# Substitutions in an antibody Fv against a DNA methyltransferase

The target is 6-O-methylguanine DNA methyltransferase from Corallococcus.

Target sequence: MPPKKPAEPLPFSENVMRQVRTIPRGQVRSYAQVALYAGRPGAARGVGRELKHLPGQATQVPWWRVIRSDGTLAPPVAHEQAKRLRAEGVTVNQRGQVFRVALDKARDD

Starting Fv, numbered sequentially along each chain: VH: QVQLVQSGAEVKKPGASVKVSCKAFGYTFGRSSSHWVRQAPGQGLEWVGWIINNVDITRYAQKFQGRVTMTRDTSISTAYMELSRLRSDDTAVYYCARLPFSIIRRREDYWGQGTMVTVSS VL: DIQMTQSPSSVSASVGDRVTIACQASQSIGKSLNWYQQRPGKAPQLLIYKGFKLRSGVPSRFSGSGSGTDFTLTINSLQPEDFATYYCQQGFEFPLTFGGGTKLEIK

Predicted structure:
Amino acid sequence: MPPKKPAEPLPFSENVMRQVRTIPRGQVRSYAQVALYAGRPGAARGVGRELKHLPGQATQVPWWRVIRSDGTLAPPVAHEQAKRLRAEGVTVNQRGQVFRVALDKARDD
Amino acid sequence: QVQLVQSGAEVKKPGASVKVSCKAFGYTFGRSSSHWVRQAPGQGLEWVGWIINNVDITRYAQKFQGRVTMTRDTSISTAYMELSRLRSDDTAVYYCARLPFSIIRRREDYWGQGTMVTVSS
Amino acid sequence: DIQMTQSPSSVSASVGDRVTIACQASQSIGKSLNWYQQRPGKAPQLLIYKGFKLRSGVPSRFSGSGSGTDFTLTINSLQPEDFATYYCQQGFEFPLTFGGGTKLEIK
């Protein structure tokens, strides 16, 4: 039986955007989780690079739902990100200049 | 304590299918993922695929694409791997595992005891 | 797919020896490399993750180093319980892939 021909794999950037679009309103994912779901579990920094220019632009990609693994928001965008997350019912605590979302400890991956 | 308990050994003829189960204890199954790794007798480890336990997202190694199906039943914390059109070179111990991916918060791996699948005529 | 080449395939050594195992990736994986120990008849068990970090409970005689494509596992002062097969595994991208293994045998 001939092997099935696989569909051409999407570029990592496209897979990242697809995965971020699937994050429901009011939920968050870490950069590491997005990398995993995009098929490169070791590429959390690559996710950051792919999303880097979305803040401040009109976009339907919900970049603000992606946070650091320790629950903190990236400093350059933390205020805008916190505002958007709070509008979605996500609790964002601030201590000094550090913004933190309480992570769901039960979600390991 | 975390434990993964797999179904028992199977003997199959070429062309048949096998479905191996992996029941999880001691963690929230539906908020994790499952890997399947096999090892032919006297050989090394080979990744078969991965499934997110609470969502139908799977990834399979290319050589198994079209022959493997990974599923789960979150109500009984059980992951499944089904391999079809078995060949003699599918003879191996099949492991389910929770591997350290979210490595920032988890530094531990957990493996089932393995399920020997023997394919012979 | 990322190929993992592990050497040597076997090592014969005595208790107290220092053993070094090499692993090479076919493309850069950063530090996304894990080392596993597998005792005969048992499932593998993580020793080292992210190239150099010890899993909880692993003795300090185990160490890992490397980044990019070249990685090493070192066992200082080999103990009787260390006779096992060791595998490297890249965790950078799917499909996850393992080295061919290094069987550590007692002289």

All structures and outcomes described here are computed predictions, unverified by experiment.

## 1. VH R98K and F101L

These CDR-H3 substitutions leave predicted binding unchanged. VH Arg98 forms a salt bridge with target Asp108, which lysine only grazes, while leucine keeps VH Phe101's packing against target Leu36 and Pro41. New hydrogen bonds to target Arg107 may offset the lost bridge. The starting design remains the current lead.

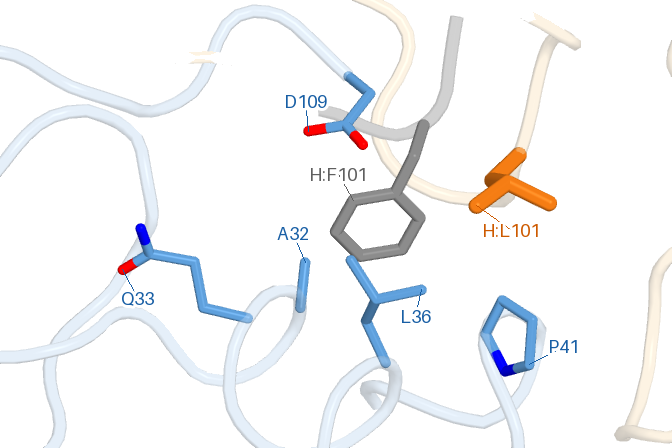
VH F101L (old side chain gray, new orange) beside target Ala32, Gln33, Leu36, Pro41 and Asp109 (blue). Only one of the repeated predictions is pictured each time, with dashes for its possible hydrogen bonds; the text counts only contacts that most of the models share.

## 2. VH R31V and VL F94T

This variant is predicted to bind far worse. In CDR-H1, VH Arg31 pairs with target Asp104; in CDR-L3, VL Phe94 covers target Leu36, Gly39 and Pro41. The variant cannot be placed reliably, and losing either the charge or the ring could be responsible.

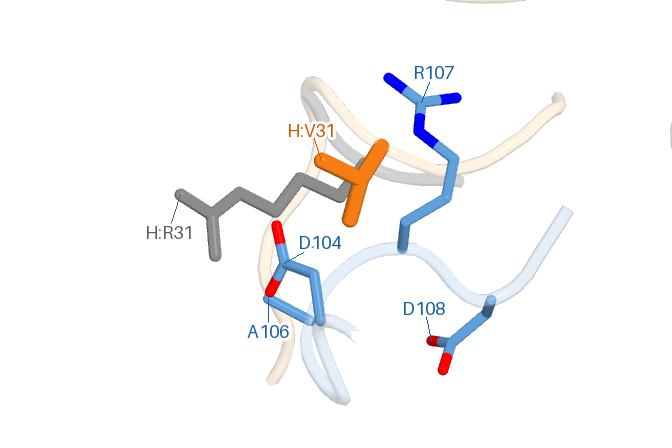
VH R31V, overlaid on the earlier design's pose, with target Asp104, Ala106, Arg107 and Asp108.

## 3. VH R31Y

Predicted binding is greatly reduced, and no dependable pose emerges. Tyrosine is large but cannot reproduce arginine's salt bridge to target Asp104, suggesting that this position needs a flexible, positive side chain.

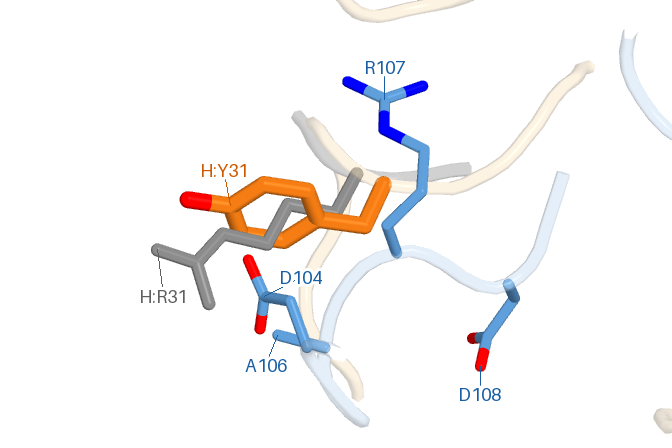
VH R31Y, overlaid on the earlier design's pose, with target Asp104, Ala106, Arg107 and Asp108.

## 4. VH S33M and S102D

The pair sharply reduces predicted binding and leaves the pose uncertain. VH Ser33 in CDR-H1 makes a backbone hydrogen bond to target Asp109, whereas VH Ser102 in CDR-H3 has no stable contact. Methionine may crowd the target's acidic tail, or aspartate may repel it.

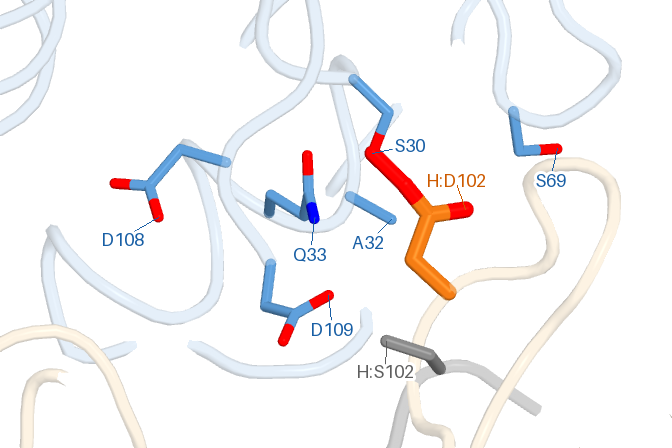
VH S102D near target Ser30, Ala32, Gln33, Ser69, Asp108 and Asp109.

## 5. VH V55F and I103E

Predicted binding is improved. Neither original residue holds a steady contact. Now VH Phe55 in CDR-H2 brushes target Arg107, VH Glu103 in CDR-H3 rests against target Ala32 and Gly42, and neighboring VH Ile104 reaches target Asp109. The added contact may explain the gain, though neither substitution is isolated. This variant becomes the current lead.

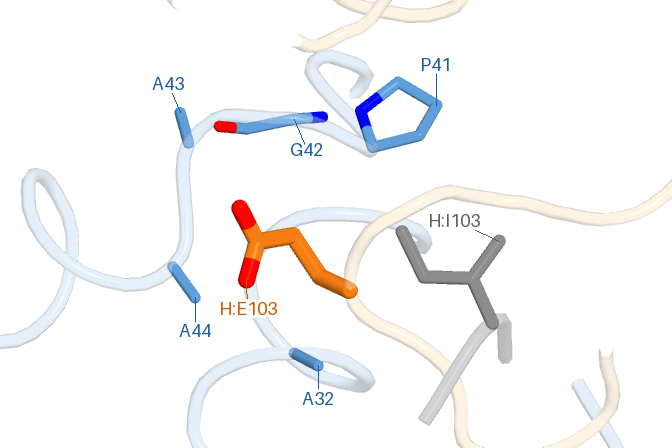
VH I103E, with the old binder overlaid on the new pose, near target Ala32 and Pro41 through Ala44.

## 6. VH F55E

This variant is predicted to bind about as well as the current lead, which stays. Glutamate hydrogen-bonds to target Tyr37, but VH Ile104 loses its packing against target Asp109, perhaps an even trade.

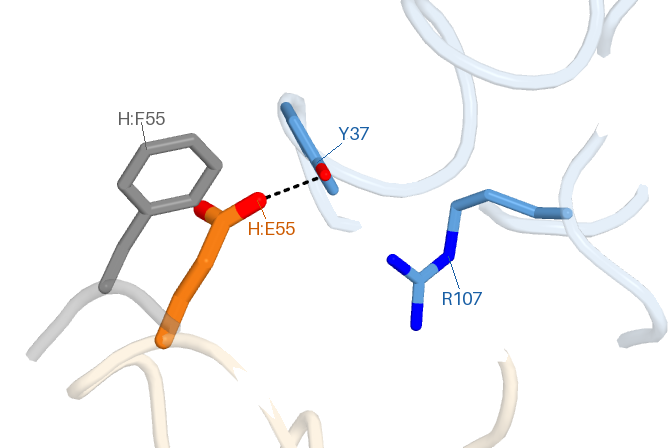
VH F55E with target Tyr37 and Arg107.

## 7. VH R59P and R106P

With these prolines, predicted binding is reduced. VH Arg59's hydrogen bond from CDR-H2 to the backbone of target Tyr37 disappears, as does VH Arg106's salt bridge from CDR-H3 to target Asp108. The pose shifts, and a new bridge between VH Asp56 and target Arg18 apparently cannot compensate.

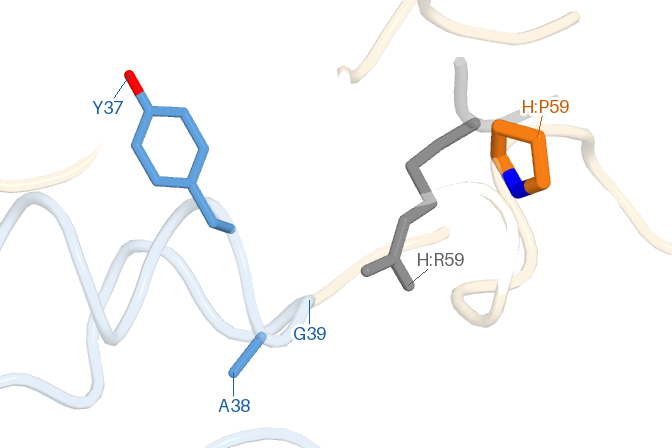
VH R59P beside target Tyr37, Ala38 and Gly39.

## 8. VL G91S and E93D

These CDR-L3 substitutions greatly reduce predicted binding, yielding no reliable pose. In the current lead, VL Gly91 skims target Pro41 and Gly42, and VL Glu93 forms a salt bridge with target Arg40. Aspartate keeps the charge but may fall short, while serine may crowd the target loop.

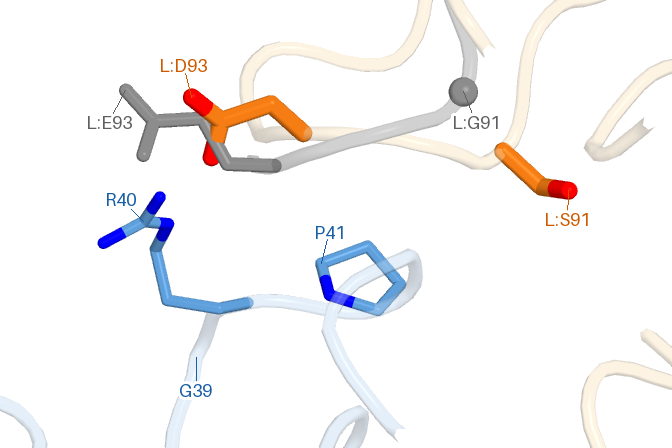
VL E93D and G91S with target Gly39, Arg40 and Pro41.

## 9. VH F101L and VL F94Y

The variant is predicted to bind far worse, and its placement is uncertain. Both phenylalanines normally lie against target Leu36 and Pro41. Since variant 1 tolerates VH F101L, suspicion falls on tyrosine's hydroxyl meeting this nonpolar patch, although VL F94Y is not tested alone.

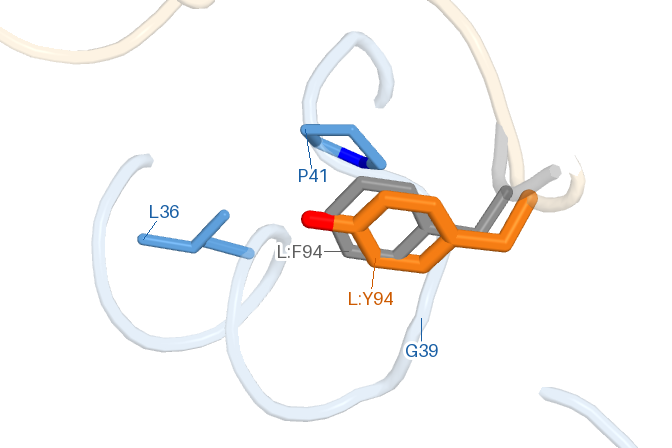
VL F94Y beside target Leu36, Gly39 and Pro41.

## 10. VL S32P and F92V

Predicted binding falls steeply, with no trustworthy pose. VL Ser32 in CDR-L1 grazes target Gly42, while VL Phe92 in CDR-L3 covers target Gly42 and Ala43 and shares a backbone hydrogen bond with that glycine. Proline could distort its loop, or valine could cover too little surface.

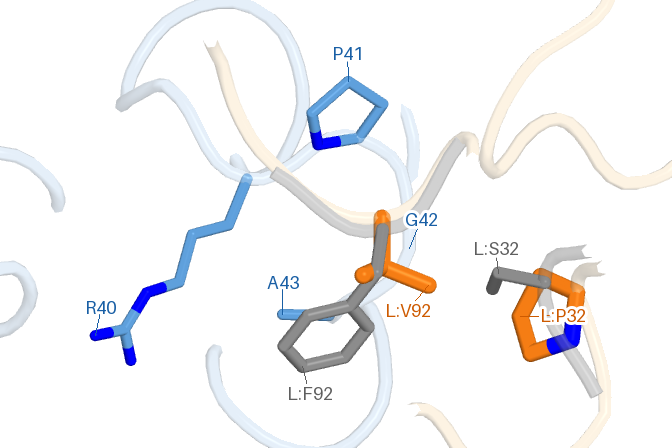
VL F92V and S32P, overlaid on the earlier design's pose, with target Arg40 through Ala43.

## 11. VH G30T

This CDR-H1 variant is predicted to bind better. Threonine gives up glycine's backbone hydrogen bond to target Arg107, but VH Arg31 now packs against that residue, and VH Phe55 against target Pro2 and Pro3. VH Arg59 and Ile104 lose contacts, so the cause of the gain is unclear. The substitution joins the current lead.

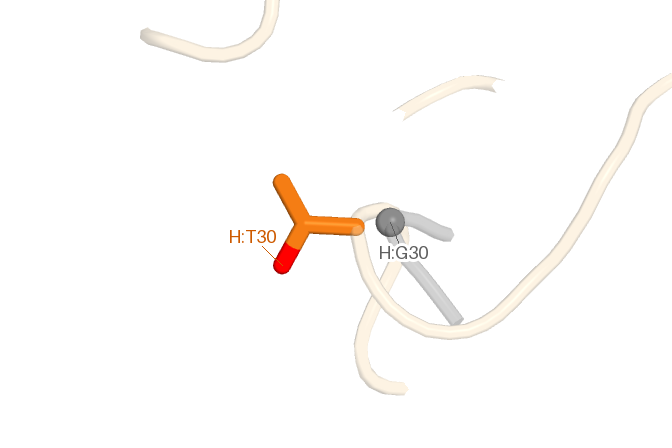
VH G30T, with no target residue near enough to draw.

## 12. VL F92M

Predicted binding is greatly reduced. Methionine retains the backbone bond to target Gly42 and the packing against Gly42 and Ala43, so local contacts do not explain the loss. The pose shifts, however, and VH Phe55 leaves target Pro2 and Pro3. A rigid ring at VL 92 may help orient the Fv.

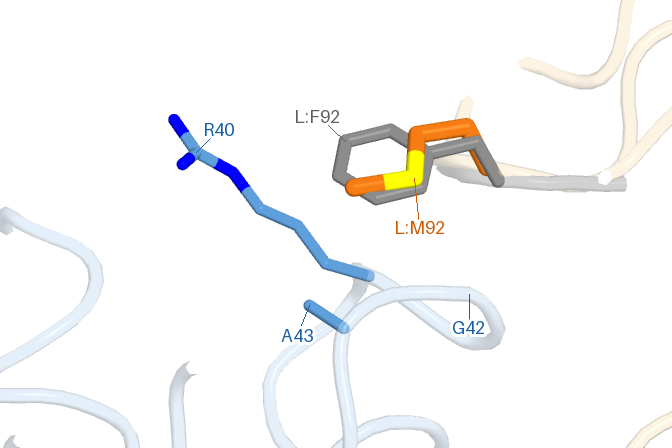
VL F92M with target Arg40, Gly42 and Ala43.

## 13. VH I52H and VL F92Y

Together these substitutions improve predicted binding. VH His52 in CDR-H2 keeps isoleucine's contact with target Tyr37 and adds packing and a hydrogen bond to the backbone of target Asp109. VL Tyr92 preserves phenylalanine's contacts. In the shifted pose, VH Ser33 also hydrogen-bonds to target Asp109, suggesting a better grip on the tail, though neither substitution can be credited alone. Both enter the current lead.

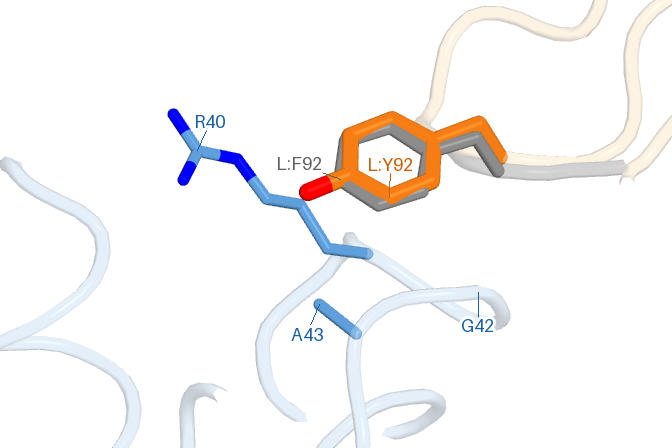
VL F92Y with target Arg40, Gly42 and Ala43.

## 14. VH R31K and F55I

Predicted binding is essentially unchanged, and the current lead stands. Lysine preserves the salt bridge to target Asp104 and the backbone bond to Asp109, consistent with a preference for flexible, positive side chains. Isoleucine still meets target Tyr37 but no longer reaches Arg29.

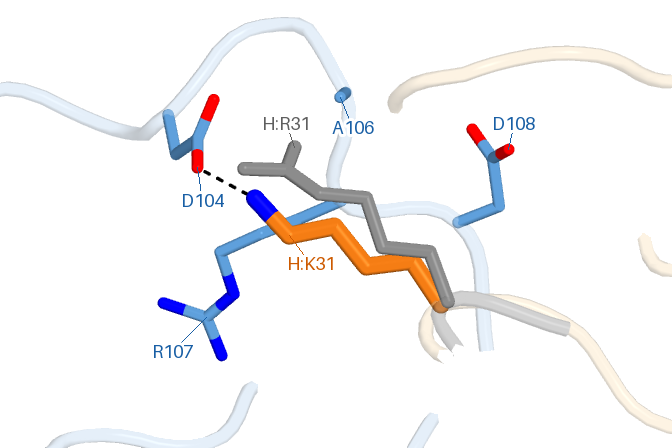
VH R31K near target Asp104, Ala106, Arg107 and Asp108.

## 15. VH H52R and VL Y92M

This combination is predicted to bind far worse. Arginine trades histidine's hold on target Asp109 for a salt bridge to Asp108 and a hydrogen bond to Tyr37. Methionine keeps tyrosine's contacts, yet variant 12 suggests that removing this ring is costly in itself. Arginine's share remains unknown.

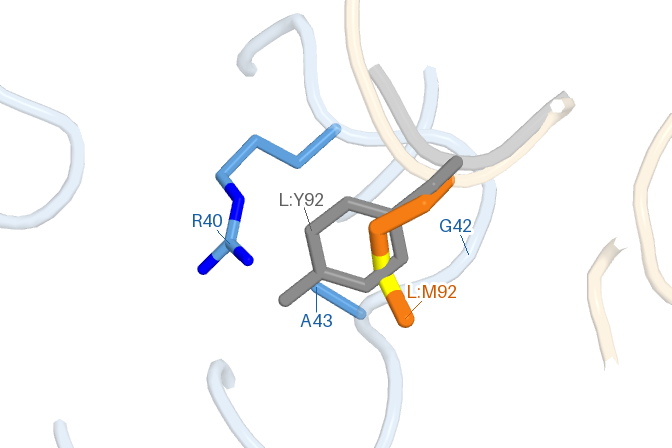
VL Y92M with target Arg40, Gly42 and Ala43.

## 16. VH S33R and R105T

Predicted binding drops sharply. Where VH Ser33 holds target Asp109, arginine instead reaches target Gln19, Thr22 and Tyr37. In CDR-H3, threonine loses VH Arg105's hydrogen bond to the backbone of target Lys105. The pose shifts and VH Arg31 releases the tail, possibly because position 33 has little room for bulk.

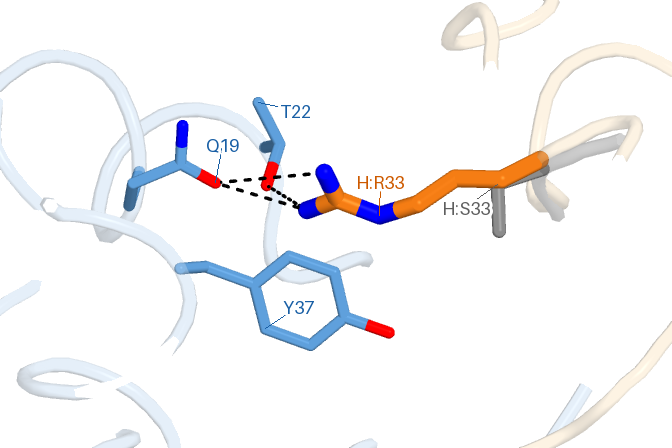
VH S33R, with the old binder overlaid on the new pose, near target Gln19, Thr22 and Tyr37.

## 17. VH F55Q and VL S32H

Predicted binding stays about the same, so neither substitution is kept. Glutamine retains contact with target Tyr37 but not Arg29, and histidine hydrogen-bonds to the backbone of target Gly42, which serine only brushes. Such gains may balance the losses, which include VH Arg31's salt bridge to target Asp104.

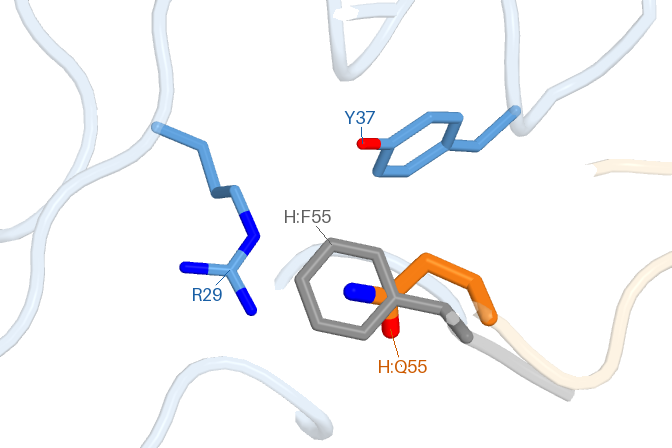
VH F55Q beside target Arg29 and Tyr37.

## The resulting design and the target's preferences

Variant 13 is the best overall and is predicted to bind far better than the start. It carries VH G30T, I52H, V55F and I103E, together with VL F92Y.

Final Fv: VH: QVQLVQSGAEVKKPGASVKVSCKAFGYTFTRSSSHWVRQAPGQGLEWVGWIHNNFDITRYAQKFQGRVTMTRDTSISTAYMELSRLRSDDTAVYYCARLPFSEIRRREDYWGQGTMVTVSS VL: DIQMTQSPSSVSASVGDRVTIACQASQSIGKSLNWYQQRPGKAPQLLIYKGFKLRSGVPSRFSGSGSGTDFTLTINSLQPEDFATYYCQQGYEFPLTFGGGTKLEIK

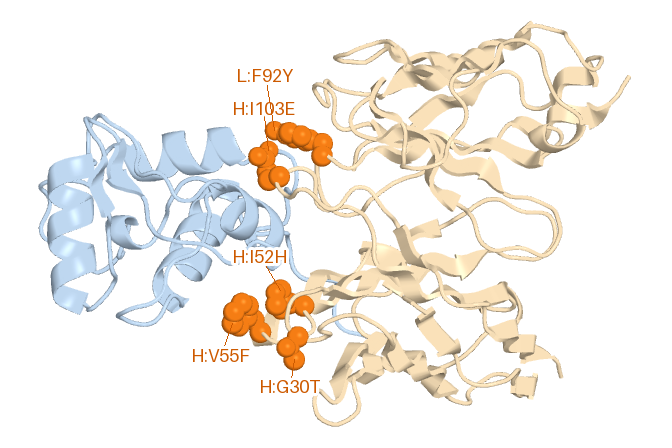
The final complex, with the target pale blue, the binder pale orange and side chains that differ from the start as orange spheres.

The predictions favor a binder that holds two regions. Along target Leu36 to Ala43, they favor aromatic packing from VH Trp50, VH Phe101, VL Phe94 and phenylalanine or tyrosine at VL 92. Backbone hydrogen bonds from CDR-L3 and a salt bridge from VL Glu93 to target Arg40 complete this patch.

At the acidic tail, target Asp104 to Asp109, they favor arginine or lysine at VH 31, a small serine at VH 33, histidine at VH 52 and arginine at VH 106. Threonine is preferred to glycine at VH 30, while VH 55 accepts varied side chains.

The clearest choices to avoid are tyrosine at VH 31 and methionine at VL 92, each of which reduces predicted binding alone. Paired substitutions also argue, less certainly, against bulk at VH 33, prolines in the contacting loops, shortening VL Glu93 and replacing VL Phe94.